The target was a DUF1836 domain-containing protein from Ligilactobacillus.

Target sequence: MENFDIKLWLSDLDDHHLPKWEEFPDFELYMEQLVSLGNSYLACFSETPLTSSMINSYVKKGLMSRPEKKRYRAEHIAELIVISLLKTTYPLETIRNCIERVIRDEESVQIAYDNFSDRFNQTLHALYSGNDSISIKMPATKLECVSISEELAVRAVIYRLVSQKIMSSKNE

Starting nanobody (VHH), numbered sequentially along the chain: EVQLVESGGGLVQAGGSLGLSCSASGLTFSILETGWYRQAPGKQREFVARITDDGRTKYADTVKGRFTISRDNAKNTVYLQMNSLKPEDTAVYYCSSFLDTGRPYWGQGTLVTVSS

Backbone model:
């Protein structure tokens, strides 16, 4: 790659937005299928391919829900995406606590995931469009604290990905 | 290598109908699910409809009652019949299939334009 064009690269990332819950397959997956699907969804956002060993570790450490009879469902796909993206920036213990608070409080996993996915995709699009503006208001309530922490986490992941790509790329 | 090819897109007047098809070729694996998605300029891709290999269907709320997804297993082809079209349905329509490996494949898309 002789000339790095960040605009073209960001355009490609924006085109490969995270899936919404409704895009997940409507069938149960075996481990190999989950690994293949996860890598397909995360290829543009991670340099390290998913492995079955990683997924087993996430389950053992309580980051990811246990499969039923070695079958994985939409909630596992959602958890895997979130863990894999946040892992680039946060220690696993922090991720586990976040997932427990958001997903395990018996709120809809689908809604929580779609909010994360929407925020991630909107931030990517804003960055590509040159409209990304960081304005952080100090939160006054617990709900505002949760909302701003999610926005900051998504931005941290995206900004790390972009800065790492720029720093590792060679201009002509 | 698996290839998905959409066809049937075009220009249609509001209230009209179009039928889209998604044909799969190069298969060495079973297709477990096929879906239709659409993307209007400047917007995120959205789910339209899907059908599993055992015939279960799901539709986005915005298209329920107007669109019908169906499958011809002998032809490895999935159809999307779009009735009562609105200008808001204008988009590039993509099909995507999940193989038994779990890996999704995407077609190149077919443009549907609904004029008022």
């Amino acid at each position: 790659m002789e000339n790095f064009d960040i605009k073209l690269w960001l355009s490609d990332l924006d085109d490969h937005h995270l899936p919404k819950w409704e895009e997940f397959p409507d069938f149960e997956l075996y481990m190999e299928q989950l690994v293949s699907l996860g890598n397909s969804y995360l290829a543009c956002f991670s340099e390290t391919p998913l492995t079955s060993s990683m997924i087993n570790s996430y389950v053992k450490k309580g980051l990811m829900s246990r499969p039923e009879k070695k079958r994985y469902r939409a909630e596992h796909i959602a958890e895997l995406i979130v863990i894999s993206l946040l892992k680039t920036t946060y220690p696993l213990e922090t991720i586990r606590n976040c997932i427990e608070r958001v997903i395990r409080d018996e709120e809809s996993v689908q809604i929580a995931y779609d909010n994360f996915s929407d925020r991630f995709n909107q931030t990517l699009h804003a960055l590509y469009s040159g409209n990304d503006s960081i304005s952080i208001k100090m939160p006054a309530t617990k709900l505002e604290c949760v909302s701003i922490s999610e926005e900051l986490a998504v931005r941290a992941v995206i900004y790390r990905l972009v800065s790492q790509k720029i720093m590792s790329s060679k201009n002509e | 290598e698996v290839q998905l090819v959409e066809s049937g897109g075009g220009l249609v007047q509001a209230g009209g109908s179009l039928g889209l098809s998604c044909s799969a070729s190069g298969l060495t694996f079973s297709i477990l699910e096929t879906g239709w998605y659409r993307q209007a300029p400047g917007k995120q891709r959205e789910f339209v409809a899907r059908i599993t290999d055992d015939g279960r269907t799901k539709y986005a709320d915005t298209v329920k009652g107007r669109f019908t997804i169906s499958r011809d297993n002998a032809k490895n082809t999935v159809y999307l019949q779009m009735n009562s079209l609105k200008p808001e349905d204008t988009a590039v329509y993509y099909c995507s299939s999940f193989l038994d490996t779990g890996r999704p494949y995407w077609g190149q898309g077919t443009l549907v334009t609904v004029s008022s």

All structures were computed, and every statement about binding is a prediction from a modelled interface, not a measurement.

The first variant carried K58->Y in the binder's CDR2, where the lysine only grazed target E22. It was a much poorer predicted binder than the starting design, and the model could not place it reliably. Losing a positive charge near the acidic target surface may have mattered, though so faint a contact hardly explained the drop.

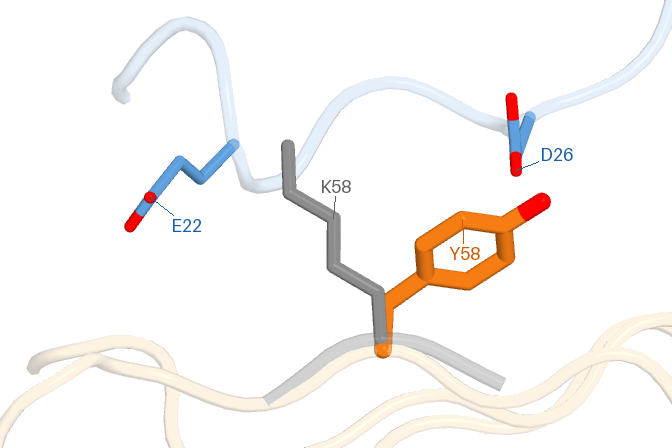
K58->Y overlaid on the starting pose near target E22 and D26, with the old side chain gray, the new one orange and target residues blue. In every panel, a dashed line is a polar contact in that particular model; the text counts only contacts that most of the models share.

In the binder's CDR3, P104->H replaced a proline resting against L37 and S40 on a target helix. The substitution was expected to reduce affinity sharply. No dependable pose emerged, perhaps because a polar aromatic ring fitted badly beside the leucine.

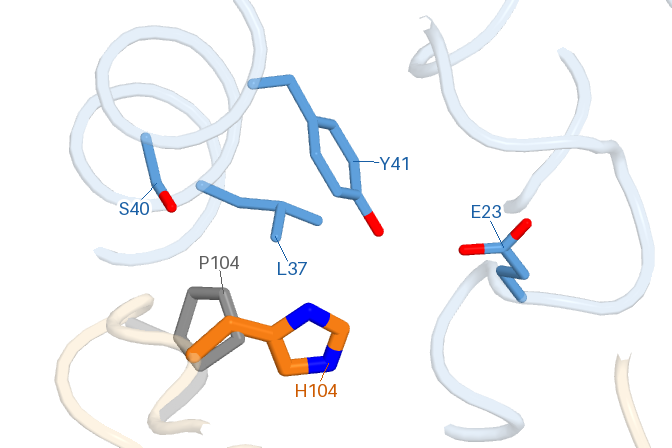
P104->H overlaid on the starting pose, with target E23, L37, S40 and Y41.

L32->F enlarged a CDR1 side chain that lay against target F27. By the model, this variant was far less likely to bind, and its position was uncertain. Both residues are hydrophobic, so size or shape was the likelier problem.

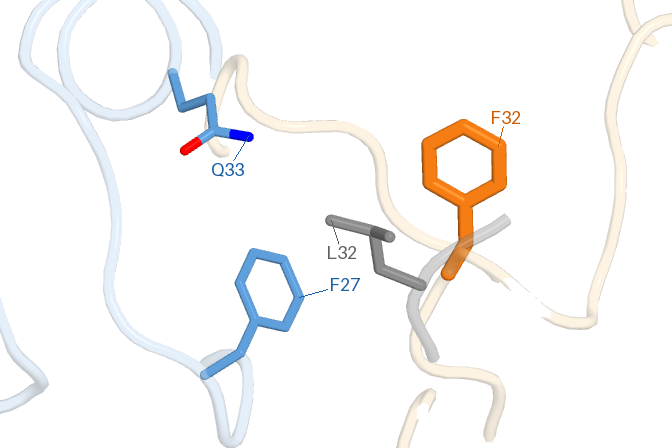
L32->F overlaid on the starting pose, with target F27 and Q33.

Binder R50, in CDR2, hydrogen-bonded to the backbone of target E22 and leaned on D26. R50->Y was expected to hurt badly, and it yielded no trustworthy complex. A rigid, neutral ring was probably a poor substitute for a flexible cation along this acidic loop.

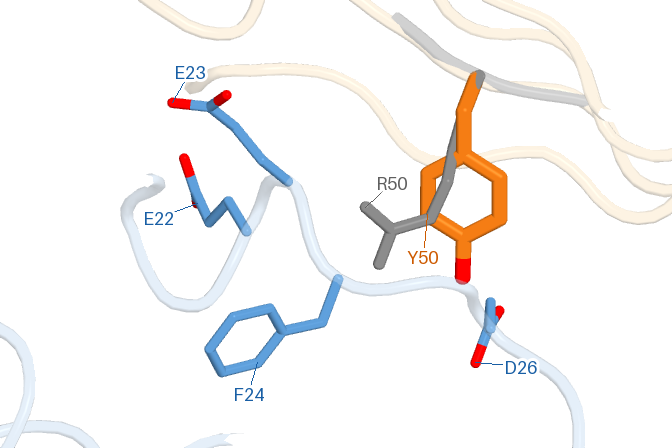
R50->Y overlaid on the starting pose, with target E22, E23, F24 and D26.

T101->F altered a CDR3 residue that brushed target E32, Q33 and S36. The result was a poorer predicted binder. The phenylalanine merely skimmed Q33 and S36, and although binder Q44 gained contacts, binder R50, F98 and P104 lost their hold on target D26, F24 and S40, respectively. The bulky ring may have displaced its neighbours while adding little itself.

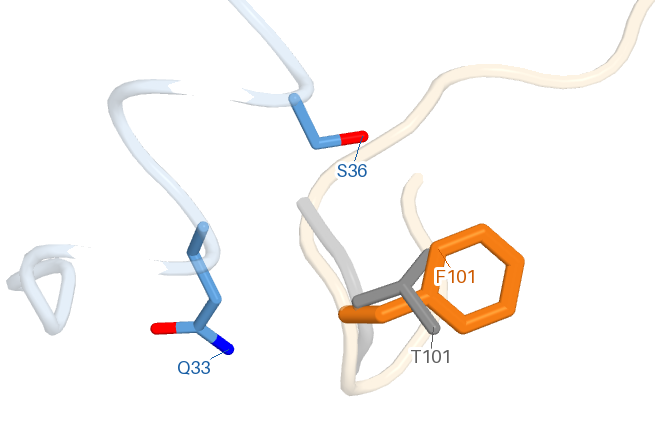
T101->F with target Q33 and S36.

R50->K exchanged the arginine beside target E22 and D26 for a smaller cation. This was expected to enhance affinity, and the variant replaced the starting design as the current lead. Lysine kept both contacts and added a hydrogen bond to the backbone of target F24, suggesting that its compact amine fitted well among the backbone carbonyls. In the binder's framework, Q39 reached target D15 and Q44 reached D14 and H17, while binder F98 lost contact with F24.

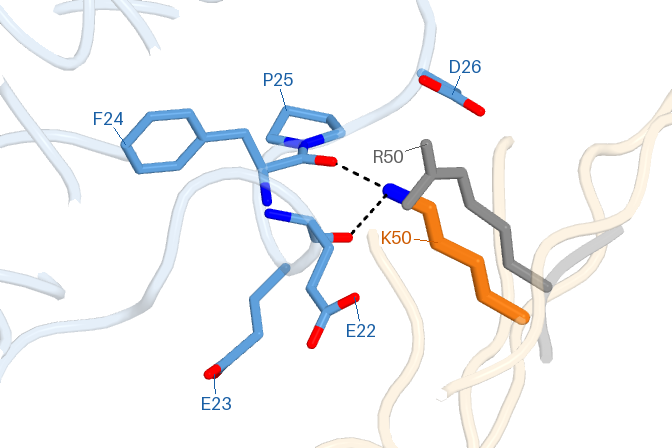
R50->K with target E22, E23, F24, P25 and D26.

Binder F98, in CDR3, nestled against target P25, F27 and L37. With F98->R, the design was expected to be a far weaker binder than the current lead. The model found no convincing arrangement, plausibly because a charge is costly to bury among nonpolar side chains.

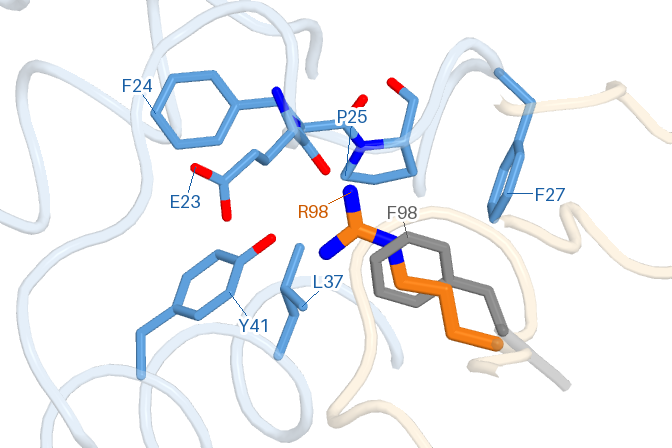
F98->R overlaid on the lead's pose, with target E23, F24, P25, F27, L37 and Y41.

P104->Y put a phenol in place of the proline touching target L37 and S40. It was expected to reduce affinity. The tyrosine contacted L37 and Y41 and hydrogen-bonded to the backbone of target E23, but gave up S40, and further contacts appeared elsewhere. These gains did not account for the outcome, though the result with histidine also suggested that aromatic rings were awkward here.

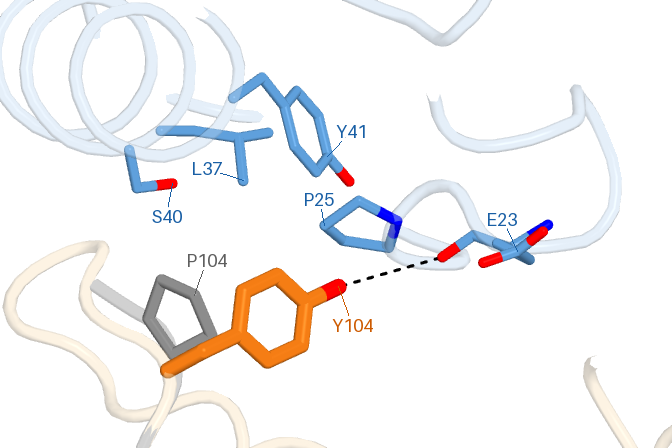
P104->Y with target E23, P25, L37, S40 and Y41.

K50->F removed the binder amine that bonded to the backbone of target E22 and F24, on a side chain that also touched D26. The variant was much less likely to bind, by the model, and had no well-defined pose. Phenylalanine could supply neither the hydrogen bonds nor the charge that this loop appeared to favor.

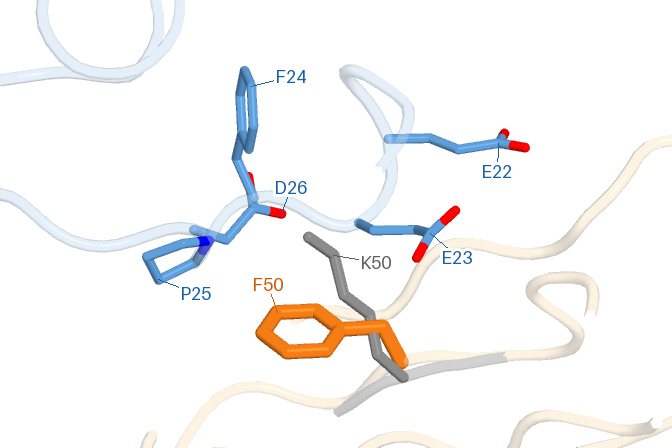
K50->F overlaid on the lead's pose, with target E22, E23, F24, P25 and D26.

T101->S trimmed a methyl group from the threonine at the fringe of target E32, Q33 and S36. Predicted binding was essentially unchanged, and the current lead was kept. Serine made the same glancing contacts, and binder Q44 picked up target H125. The methyl seemed dispensable.

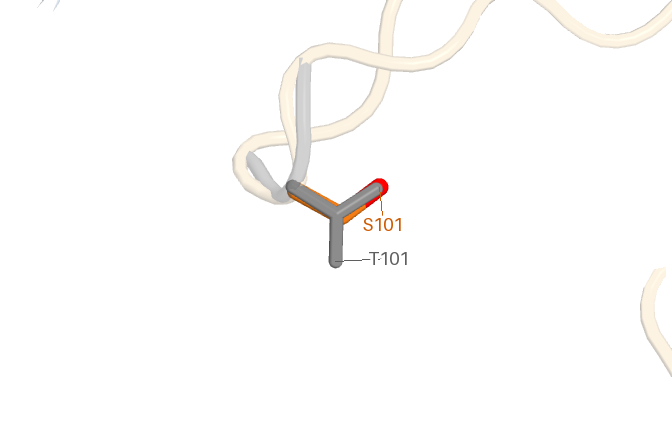
T101->S, with no target residue near enough to be drawn.

G102->D added an acidic side chain to a CDR3 glycine that lightly touched target Q33, S36 and L37. This gave a much poorer predicted binder. The aspartate pressed against S36 and hydrogen-bonded to it through its backbone, while binder P104 lost target S40. Possible causes included crowding, repulsion from nearby target E32 and the loss of glycine's backbone freedom.

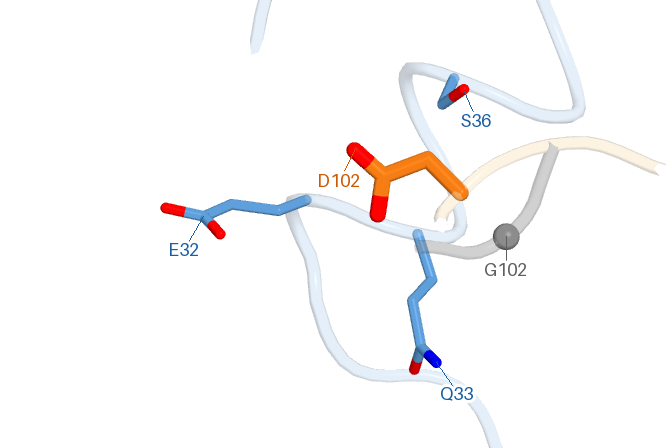
G102->D with target E32, Q33 and S36.

F98->Y added a hydroxyl to the binder ring seated on target P25, F27 and L37. The substitution was expected to hurt. Tyrosine retained those contacts and hydrogen-bonded to target Y41 and the E23 backbone, while binder Q39 lost its bond to target D15. The new bonds may not have repaid the cost of stripping water from the hydroxyl.

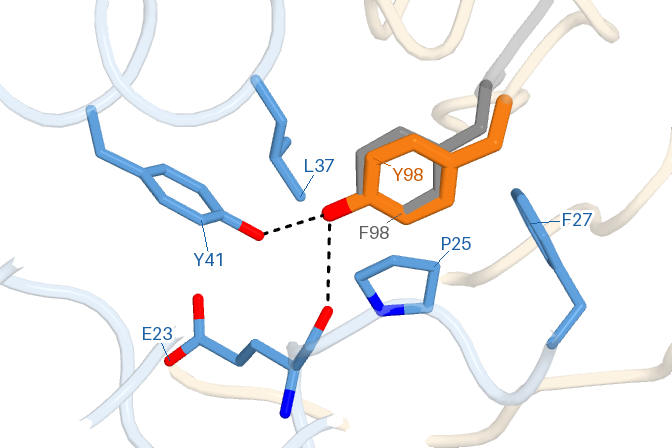
F98->Y with target E23, P25, F27, L37 and Y41.

F98->S swapped the same ring, with its contacts to target P25, F27 and L37, for a small polar group. Affinity was expected to fall steeply, and the model did not settle on a binding mode. Serine presumably left the hydrophobic patch uncovered.

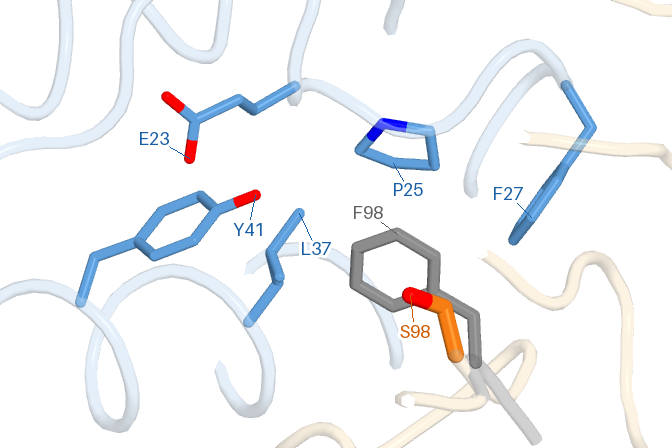
F98->S overlaid on the lead's pose, with target E23, P25, F27, L37 and Y41.

T101->N placed an amide at the position skirting target E32, Q33 and S36. The variant was about as likely to bind as the current lead, by the model, and was not adopted. Its backbone hydrogen-bonded to target S36, and binder R45 and K58 formed salt bridges with target E23 and E22, while binder Q39 and Q44 lost their contacts. Small polar side chains appeared interchangeable here.

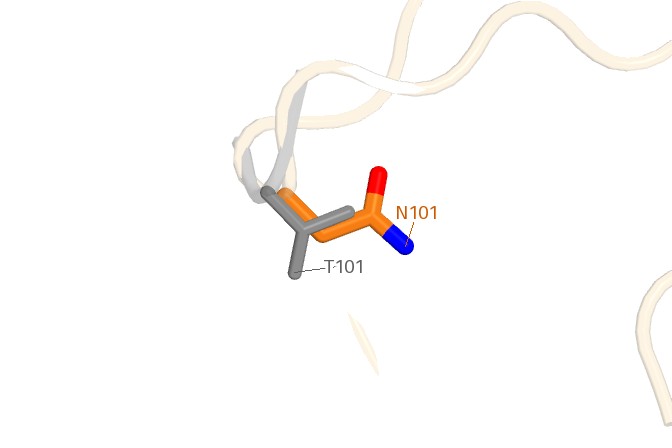
T101->N, with no target residue within drawing range.

Binder E33, in CDR1, lay across target P25 and F27 and hydrogen-bonded to the D26 backbone. E33->M produced a poorer predicted binder. Methionine touched all of these residues but lost the hydrogen bond, which may have anchored the loop. Elsewhere, binder Y37, R45 and K50 gained polar contacts with target E22 or E23, while binder Q39 and Q44 disengaged.

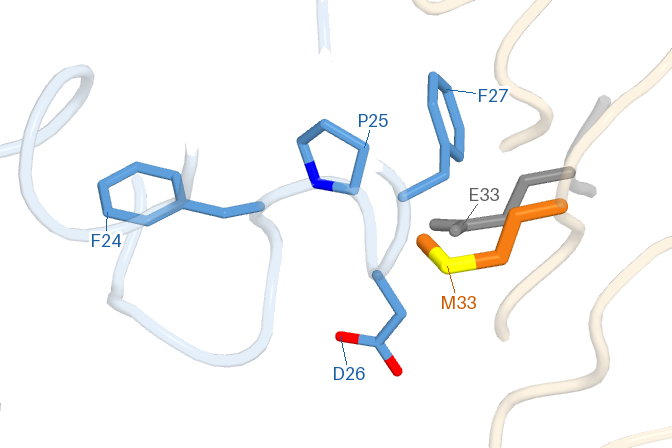
E33->M with target F24, P25, D26 and F27.

P104->L introduced a branched aliphatic side chain where the proline met target L37 and S40. It was expected to be a stronger binder and became the current lead, carrying K50 with it. Leucine kept both contacts and extended to target Y41, probably filling the nonpolar surface without the rigidity or polarity of histidine and tyrosine. Binder Q44, R45 and T52 gained contacts with target H125, D15 and F27, respectively, while binder F98 slipped off F27.

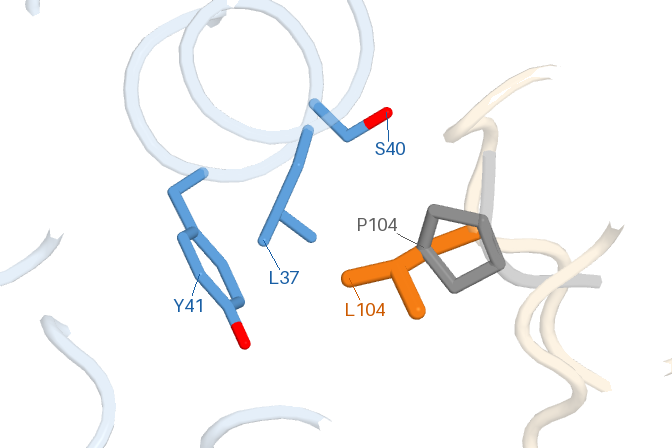
P104->L with target L37, S40 and Y41.

E33->F replaced the glutamate that, in the current lead, touched target P25 and bonded to the D26 backbone. This was expected to reduce affinity. The ring contacted P25 and F27, and binder F98 regained F27, but the hydrogen bond vanished, as did those from binder R45 and R56 to the backbones of target D15 and D26. As with methionine, nonpolar contact apparently could not replace the polar anchor.

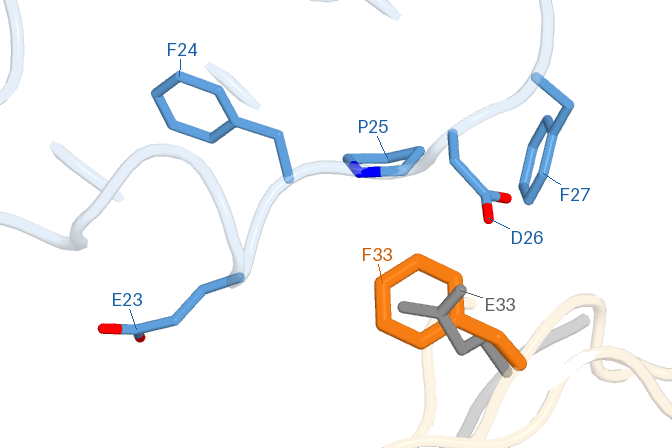
E33->F with target E23, F24, P25, D26 and F27.

The best design combined R50->K and P104->L. It was a far better predicted binder than the starting nanobody, with a confidently modelled interface.

Final sequence: EVQLVESGGGLVQAGGSLGLSCSASGLTFSILETGWYRQAPGKQREFVAKITDDGRTKYADTVKGRFTISRDNAKNTVYLQMNSLKPEDTAVYYCSSFLDTGRLYWGQGTLVTVSS

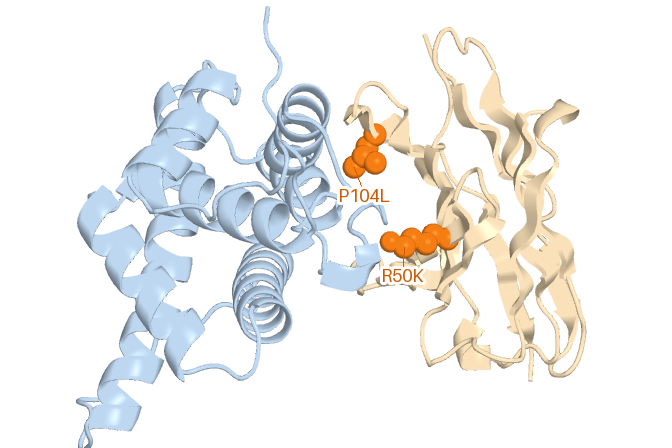
The final complex, with the target pale blue, the binder pale orange and the side chains that differ from the start as orange spheres.

Against this target, the predictions favored nonpolar side chains of the right shape on the hydrophobic surface: binder F98 against target P25, L29 and L37, binder L104 against L37, S40 and Y41, and binder L32 against F27. Along the acidic stretch from target E22 to D26, they favored hydrogen bonds to the backbone, made by binder K50 and E33. Binder R56 added a salt bridge to target D26, and framework Q39, Q44 and R45 met the region around target D14 to H17, although none of these binder positions was varied.

In the binder, the predictions also favored keeping K58 and G102, with a small polar residue at 101. They disfavored aromatic rings at 32, 33, 50, 58, 101 and 104, methionine at 33, polar or charged replacements at 98, and aspartate at 102. Extra contacts alone were no guarantee of better predicted binding.